The target is a JAB domain-containing protein from Wolbachia, or possibly one domain of it.

Target sequence: MRPNRWFQGHESLPDYSEEEKMKIIYFDQKCRLKGEEVFTGTVDKVPFYIREVTRKALIRKATSIIISHNHPEGRLKPSDEDEAVTKDLAKACQTIGIRLLDHIIITSVGYFSFKEQGLL

Starting binder, a 73-residue minibinder: MIEEIFKNALKKANKIESLDEASKFLGIFYVKHPKLFEKISEEFEEYMKKLSPEEQIEALKEFWKDAYEEAKQ

The site spans a short target helix bearing Trp6 and Phe7, a set of strands presenting Ile25, Phe27, Ile104, Ile106 and Tyr111, and loops that include Cys31 and Arg99. The binder's second helix lies against the strands, while its other helices surround Trp6 and Phe7. All structures and binding outcomes here are computational predictions, and none has been measured. Each trial alters the working design, meaning the best binder so far.

In trial 1, p.Ala22Lys makes the predicted interaction with the target much weaker. Ala22, in the binder's second helix, rests against target Cys31. The lysine variant has no reliable pose, so its contacts are unknown, but a long, charged side chain may be hard to fit there. Alanine stays.

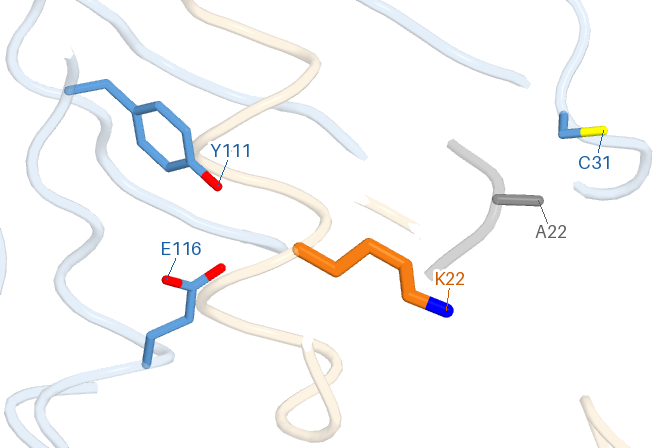
The p.Ala22Lys variant is laid onto the earlier pose near target Cys31, Tyr111 and Glu116, with the old side chain gray, the new one orange and target residues blue. Only one of the repeated predictions is pictured each time, with dashes for its possible hydrogen bonds; some don't hold up in repeat predictions, and the text doesn't count them.

In the p.Val31Ile variant of trial 2, the binder's modelled hold on the target is stronger. Val31, in the second helix, meets target Ile25 and Ile106. Isoleucine keeps both and also reaches Ser68 and Ile104, although binder Leu26 loses contact with target Phe27. The extra carbon probably fills this largely hydrophobic patch better. The change joins the working design.

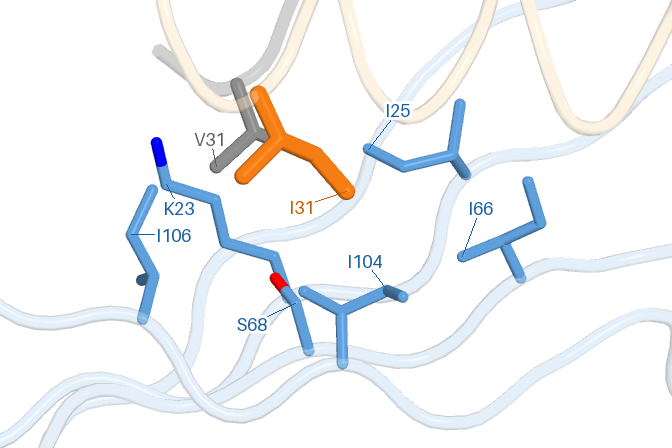
Position 31 is shown for p.Val31Ile, with target Ile25, Ser68, Ile104 and Ile106.

The computed verdict on p.Leu51Phe, trial 3, is essentially unchanged binding. Neither side chain makes a lasting target contact from this binder loop, so the ring seems to have nothing to engage. Contacts come and go elsewhere with no net benefit, and leucine stays.

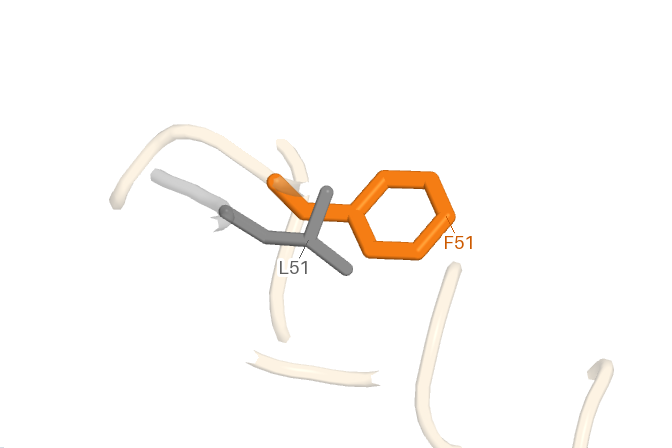
The p.Leu51Phe site is shown, with no target residue near enough to draw.

Trial 4 assesses p.Gln56Ile, which is predicted to bind more strongly than the working design. Gln56, in the fourth helix, only grazes target Lys30, whereas isoleucine packs against it, plausibly using the lysine's hydrocarbon stretch. The backbone of binder Leu51 also gains a hydrogen bond to Lys30, and binder Leu19 replaces Ala22 and Ser23 against target Cys31. The change is carried forward.

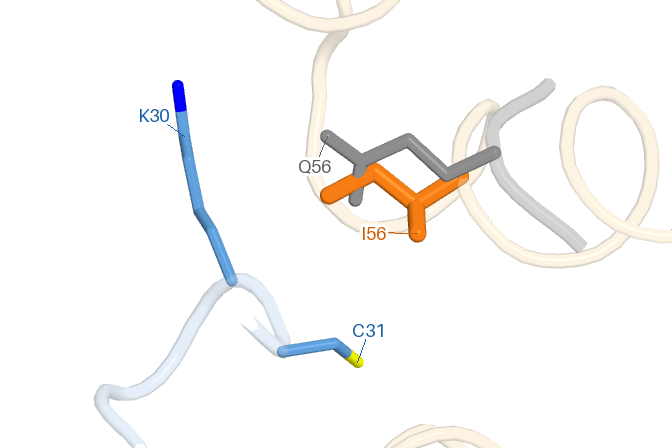
Position 56 is shown for p.Gln56Ile, with target Lys30 and Cys31.

Trial 5 applies p.Leu51Phe to this updated design, and the binder is expected to bind about as before. The backbone hydrogen bond to target Lys30 disappears, while binder Pro34 and Leu36 gain contacts with target Asp15 and Phe7, respectively. Either these offset the loss or that bond matters little. Leucine is retained.

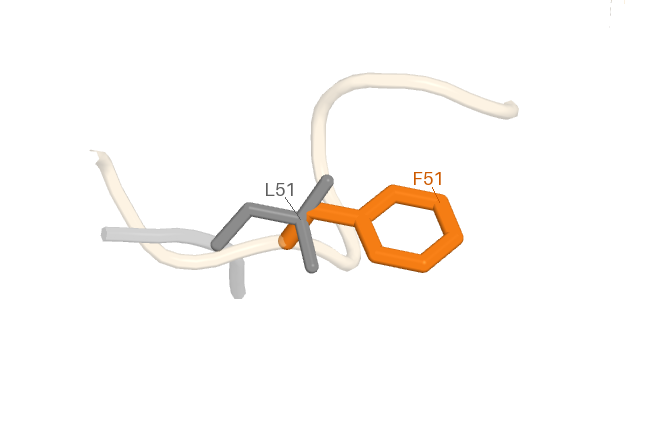
This view of p.Leu51Phe has no target residue within drawing range.

Relative to the working design, p.Leu19Trp in trial 6 makes the modelled interaction far weaker. Leu19, in the second helix, sits against target Cys31. Tryptophan keeps that contact and adds Gln29, so the contacts alone do not explain the drop. Its large, rigid ring may fit poorly beside this loop. The change is discarded.

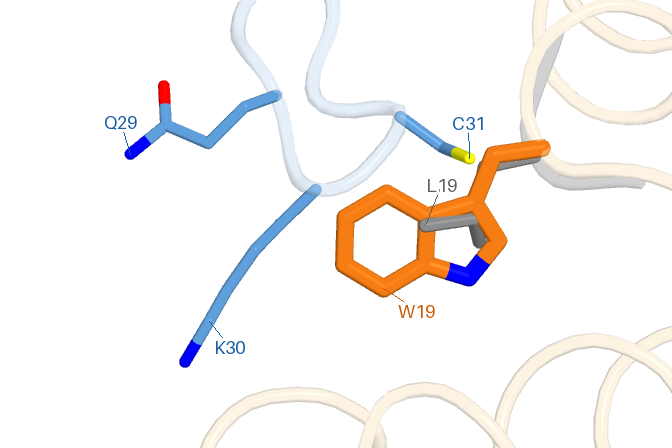
Position 19 is shown for p.Leu19Trp, with target Gln29, Lys30 and Cys31.

With p.Glu43Arg, trial 7, the binder's predicted hold is about the same. Glu43, in the third helix, forms a salt bridge with target Arg5 and lies against Trp6. Arginine keeps the Trp6 contact but puts a positive charge near Arg5, and binder Ile40 slips off Trp6. Tolerance of the charge reversal suggests that the salt bridge contributes little. Glutamate stays.

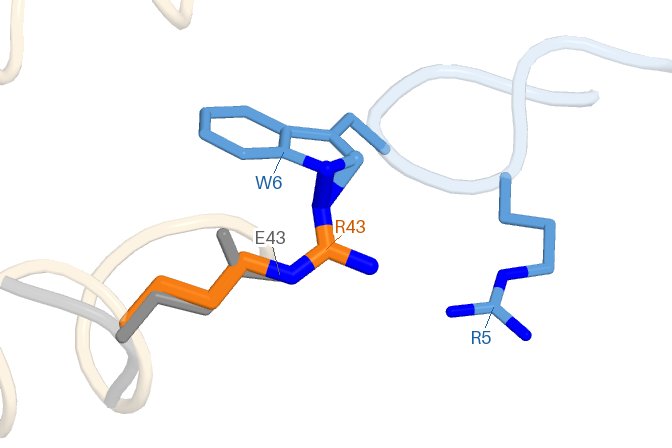
Position 43 is shown for p.Glu43Arg, with target Arg5 and Trp6.

For p.Leu19Tyr in trial 8, the computed verdict is reduced binding. Tyrosine trades leucine's contact with target Cys31 for one with Gln29. Binder Ala22 returns to Cys31, but the Leu51 backbone loses its bond to target Lys30. Together with the tryptophan result, this suggests that aromatic bulk is unwelcome at position 19, and leucine remains.

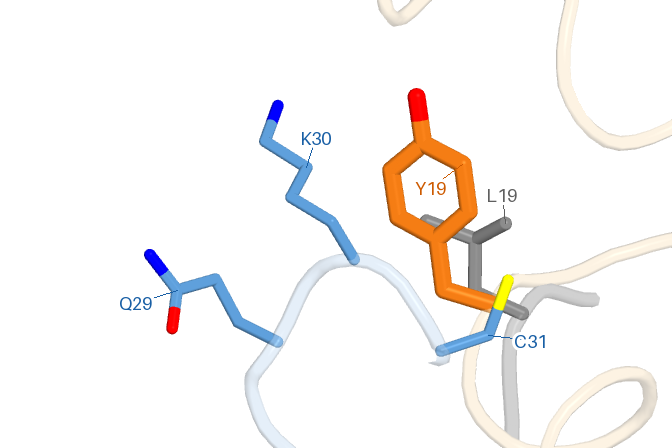
The p.Leu19Tyr change is drawn beside target Gln29, Lys30 and Cys31.

The p.Lys24His variant of trial 9 is predicted to bind about as strongly as the working design. Lys24, in the second helix, forms salt bridges with target Asp102 and Glu116. Histidine instead hydrogen-bonds to Asp102 and packs against it and Leu101, which may make up for the lost charge pairing. Lysine is kept.

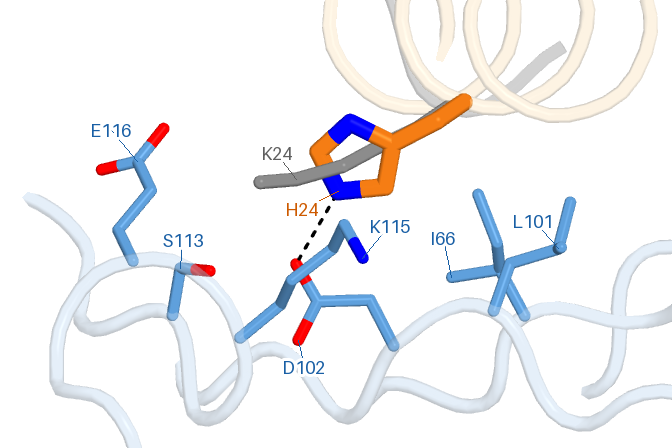
Position 24 is shown for p.Lys24His, with target Leu101, Asp102 and Glu116.

Trial 10 introduces p.Ile31Val, and the binder is now expected to bind less readily. Valine still meets target Ser68 and Ile106 but no longer reaches Ile25 or Ile104. This reversal of trial 2 supports the idea that the patch needs isoleucine's extra reach, so Ile31 stays.

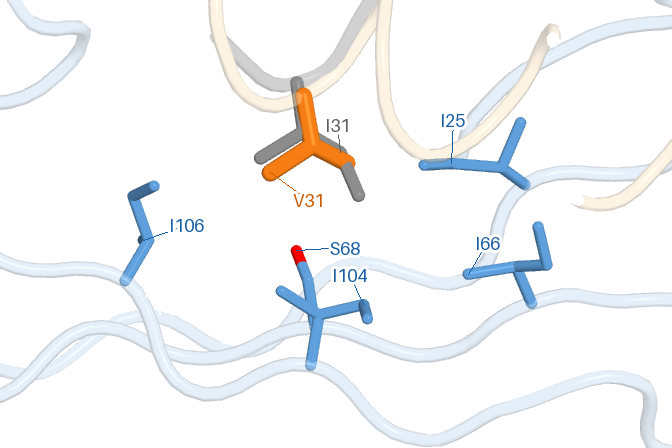
The p.Ile31Val change is drawn among target Ile25, Ser68, Ile104 and Ile106.

In trial 11, p.Lys35Arg makes the modelled interaction neither stronger nor weaker. Lys35, in the third helix, has a backbone hydrogen bond with target Ser12, which arginine merely brushes. The positive charge is preserved, and the lost bond appears to count for little. The change is not adopted.

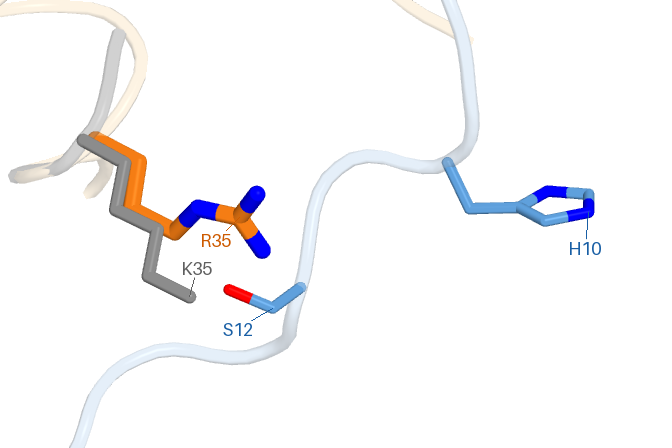
Position 35 is shown for p.Lys35Arg, with target His10 and Ser12.

In the p.Asp20Ile variant of trial 12, the predicted hold on the target is much weaker. Asp20, in the second helix, forms a salt bridge with target Arg99 and lies against Leu101. No dependable pose emerges for the variant. Isoleucine cannot pair with arginine, a likely cause, though its branched shape could also matter. Aspartate stays.

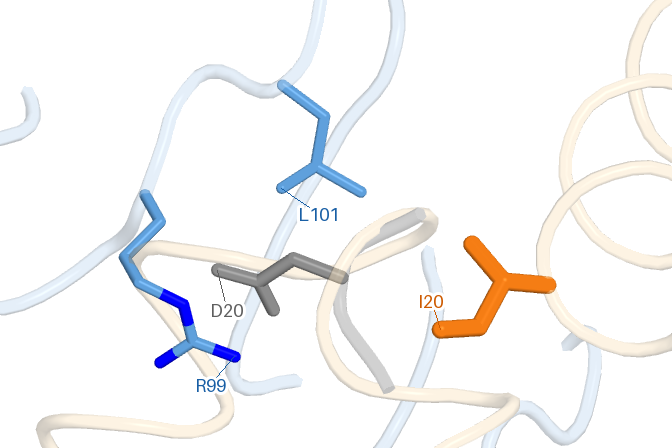
The p.Asp20Ile variant is laid onto the earlier pose, beside target Arg99 and Leu101.

The modelled verdict on p.Phe6Trp, trial 13, is little change in binding. In the working design, Phe6 of the binder's first helix contacts target Trp6, while the replacement contacts target Phe7. Either ring seems to find an aromatic partner, and phenylalanine is retained.

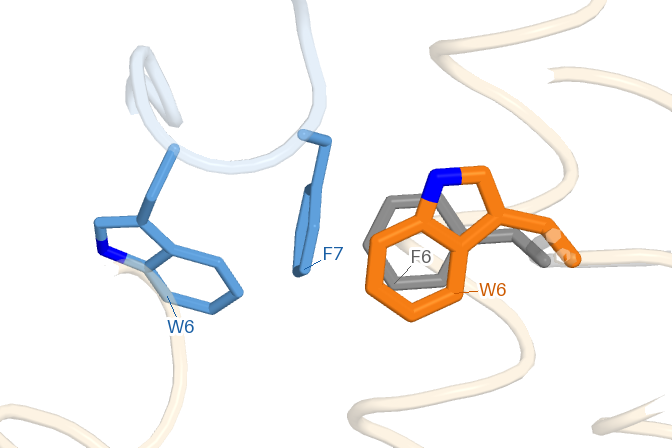
Binder position 6 is shown for p.Phe6Trp, with target Trp6 and Phe7.

Trial 14 assesses p.Ser41Asn, which is computed to bind more strongly than the working design. Ser41, in the third helix, has no persistent target contact, and asparagine only skims target Leu33. The benefit may be indirect: binder Glu45 now packs against target Arg32 and hydrogen-bonds to the Leu33 backbone, and binder Leu26 regains target Phe27. The change joins the working design.

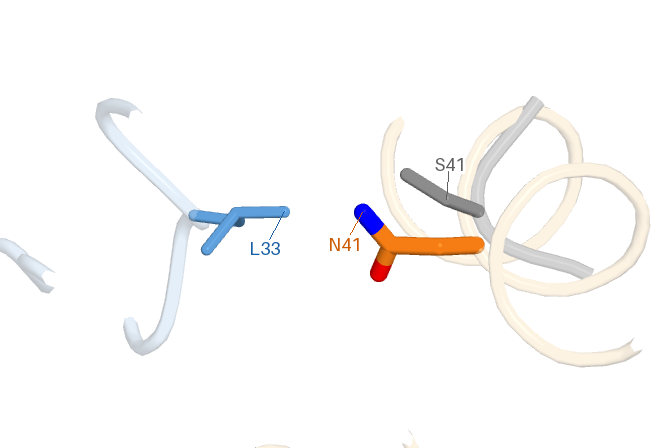
Position 41 is shown for p.Ser41Asn, with target Leu33.

With p.Glu70Ile in trial 15, the binder is expected to bind much as before. Glu70, in the fourth helix, contacts target Arg2, Asn4 and Phe7 and hydrogen-bonds to Asn4. Isoleucine gives up Asn4 and adds Trp6, apparently an even trade of polar contact for hydrophobic packing. Glutamate stays.

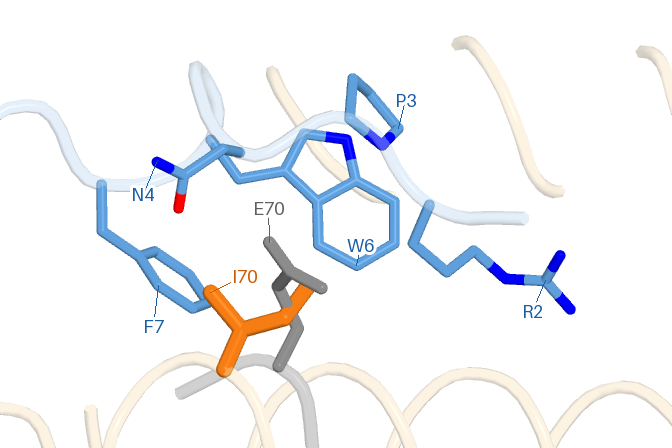
Position 70 is shown for p.Glu70Ile, with target Arg2, Asn4, Trp6 and Phe7.

Relative to the working design, p.Ser23Leu in trial 16 makes the predicted interaction far weaker. Ser23, in the second helix, touches target Phe27, and leucine adds Cys31 and Leu101. However, binder Asp20 stops packing against target Leu101, and binder Lys24 against target Asp102. The larger side chain may crowd its neighbors out of position. Serine is kept.

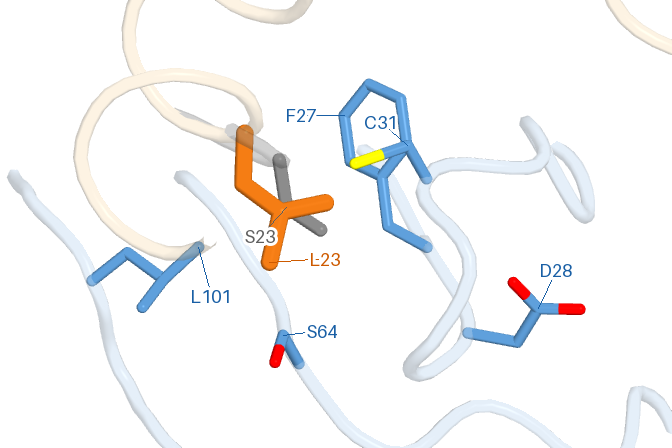
Position 23 is shown for p.Ser23Leu, with target Phe27, Cys31 and Leu101.

In the p.Leu26Met variant of trial 17, the binder's computed hold is roughly unchanged. Leu26, in the second helix, sits against target Phe27 and Cys31, which methionine touches only lightly. Binder Glu45 also loses its hydrogen bond to target Leu33, but new contacts, including binder Leu36 with target Phe7, may compensate. Leucine stays.

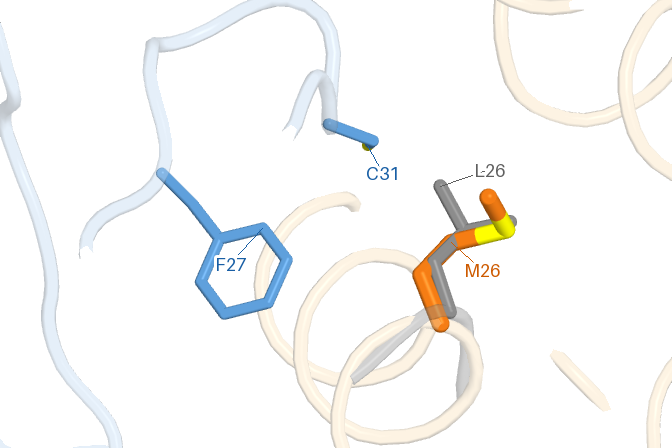
Position 26 is shown for p.Leu26Met, with target Phe27 and Cys31.

The verdict on p.Lys39Gln, trial 18, is about the same predicted binding. Lys39, in the third helix, lies against target His10. Glutamine contacts target Trp6 instead, while binder Glu43 loses its hydrogen bond to that tryptophan. The positive charge seems dispensable, but removing it brings no gain, so lysine remains.

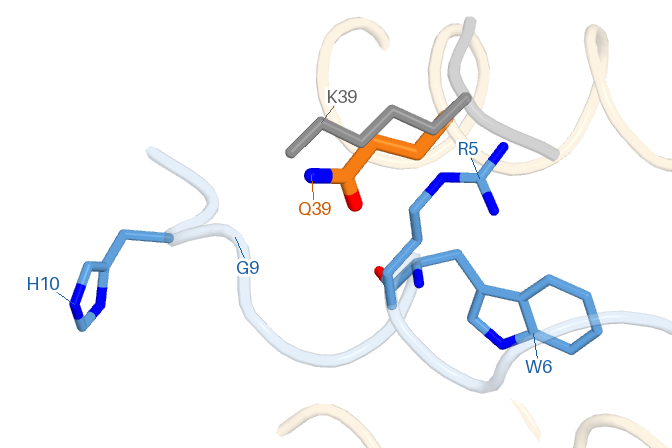
Position 39 is shown for p.Lys39Gln, with target Trp6 and His10.

Trial 19 assesses p.Ile40Asp, which is predicted to bind far less strongly than the working design. Ile40, in the third helix, packs against target Trp6, whereas aspartate finds no stable partner. The binder shifts, breaking hydrogen bonds from its Lys12 to target Tyr111 and from its Glu43 to target Trp6. A short, charged side chain is probably a poor substitute for hydrophobic cover on that ring. The change is discarded.

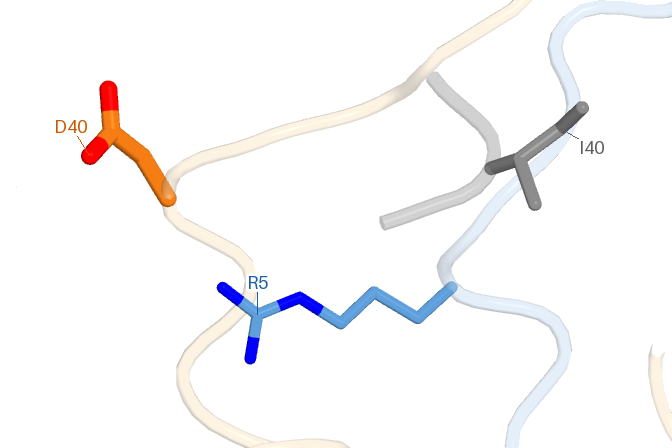
For p.Ile40Asp, the old binder is laid onto the new pose, with target Arg5 drawn.

The best design overall carries p.Val31Ile/p.Ser41Asn/p.Gln56Ile. Its interface is modelled with confidence, and it is predicted to bind far better than the starting binder.

Final sequence: MIEEIFKNALKKANKIESLDEASKFLGIFYIKHPKLFEKINEEFEEYMKKLSPEEIIEALKEFWKDAYEEAKQ

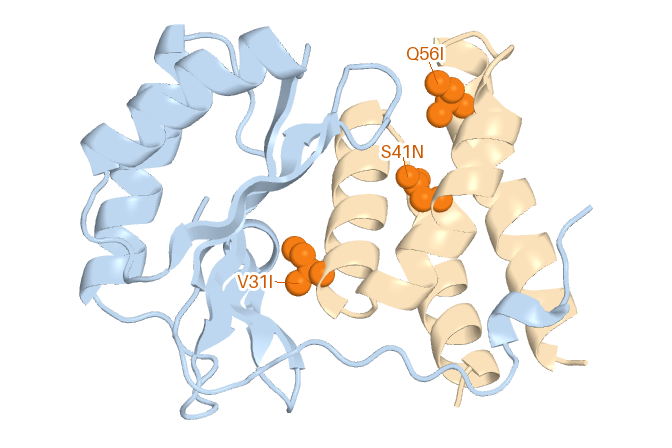
The whole final complex shows the target in pale blue, the binder in pale orange and the side chains that differ from the start as orange spheres.

Against this target, the predictions favor closely fitted aliphatic side chains: isoleucine at binder position 31 for the patch around target Ile25, Ile104 and Ile106, at 56 against target Lys30, and at 40 against target Trp6, plus leucine at 19 beside target Cys31. Among polar residues, they favor aspartate at binder position 20 opposite target Arg99, and asparagine at 41, which may help neighboring contacts form. Binder Ile28 and Tyr30 on the strands, and Phe63 against target Trp6, also carry the modelled interface but are untested. Positions 6, 24, 26, 35, 39, 43, 51 and 70 tolerate the replacements tried, without gain.

The predictions argue against aromatic rings at binder position 19, a hydrophobic replacement for the acid at 20, and a negative charge at 40. They also favor keeping positions 22 and 23 small, since added bulk near target Cys31 fares poorly even when it creates new contacts.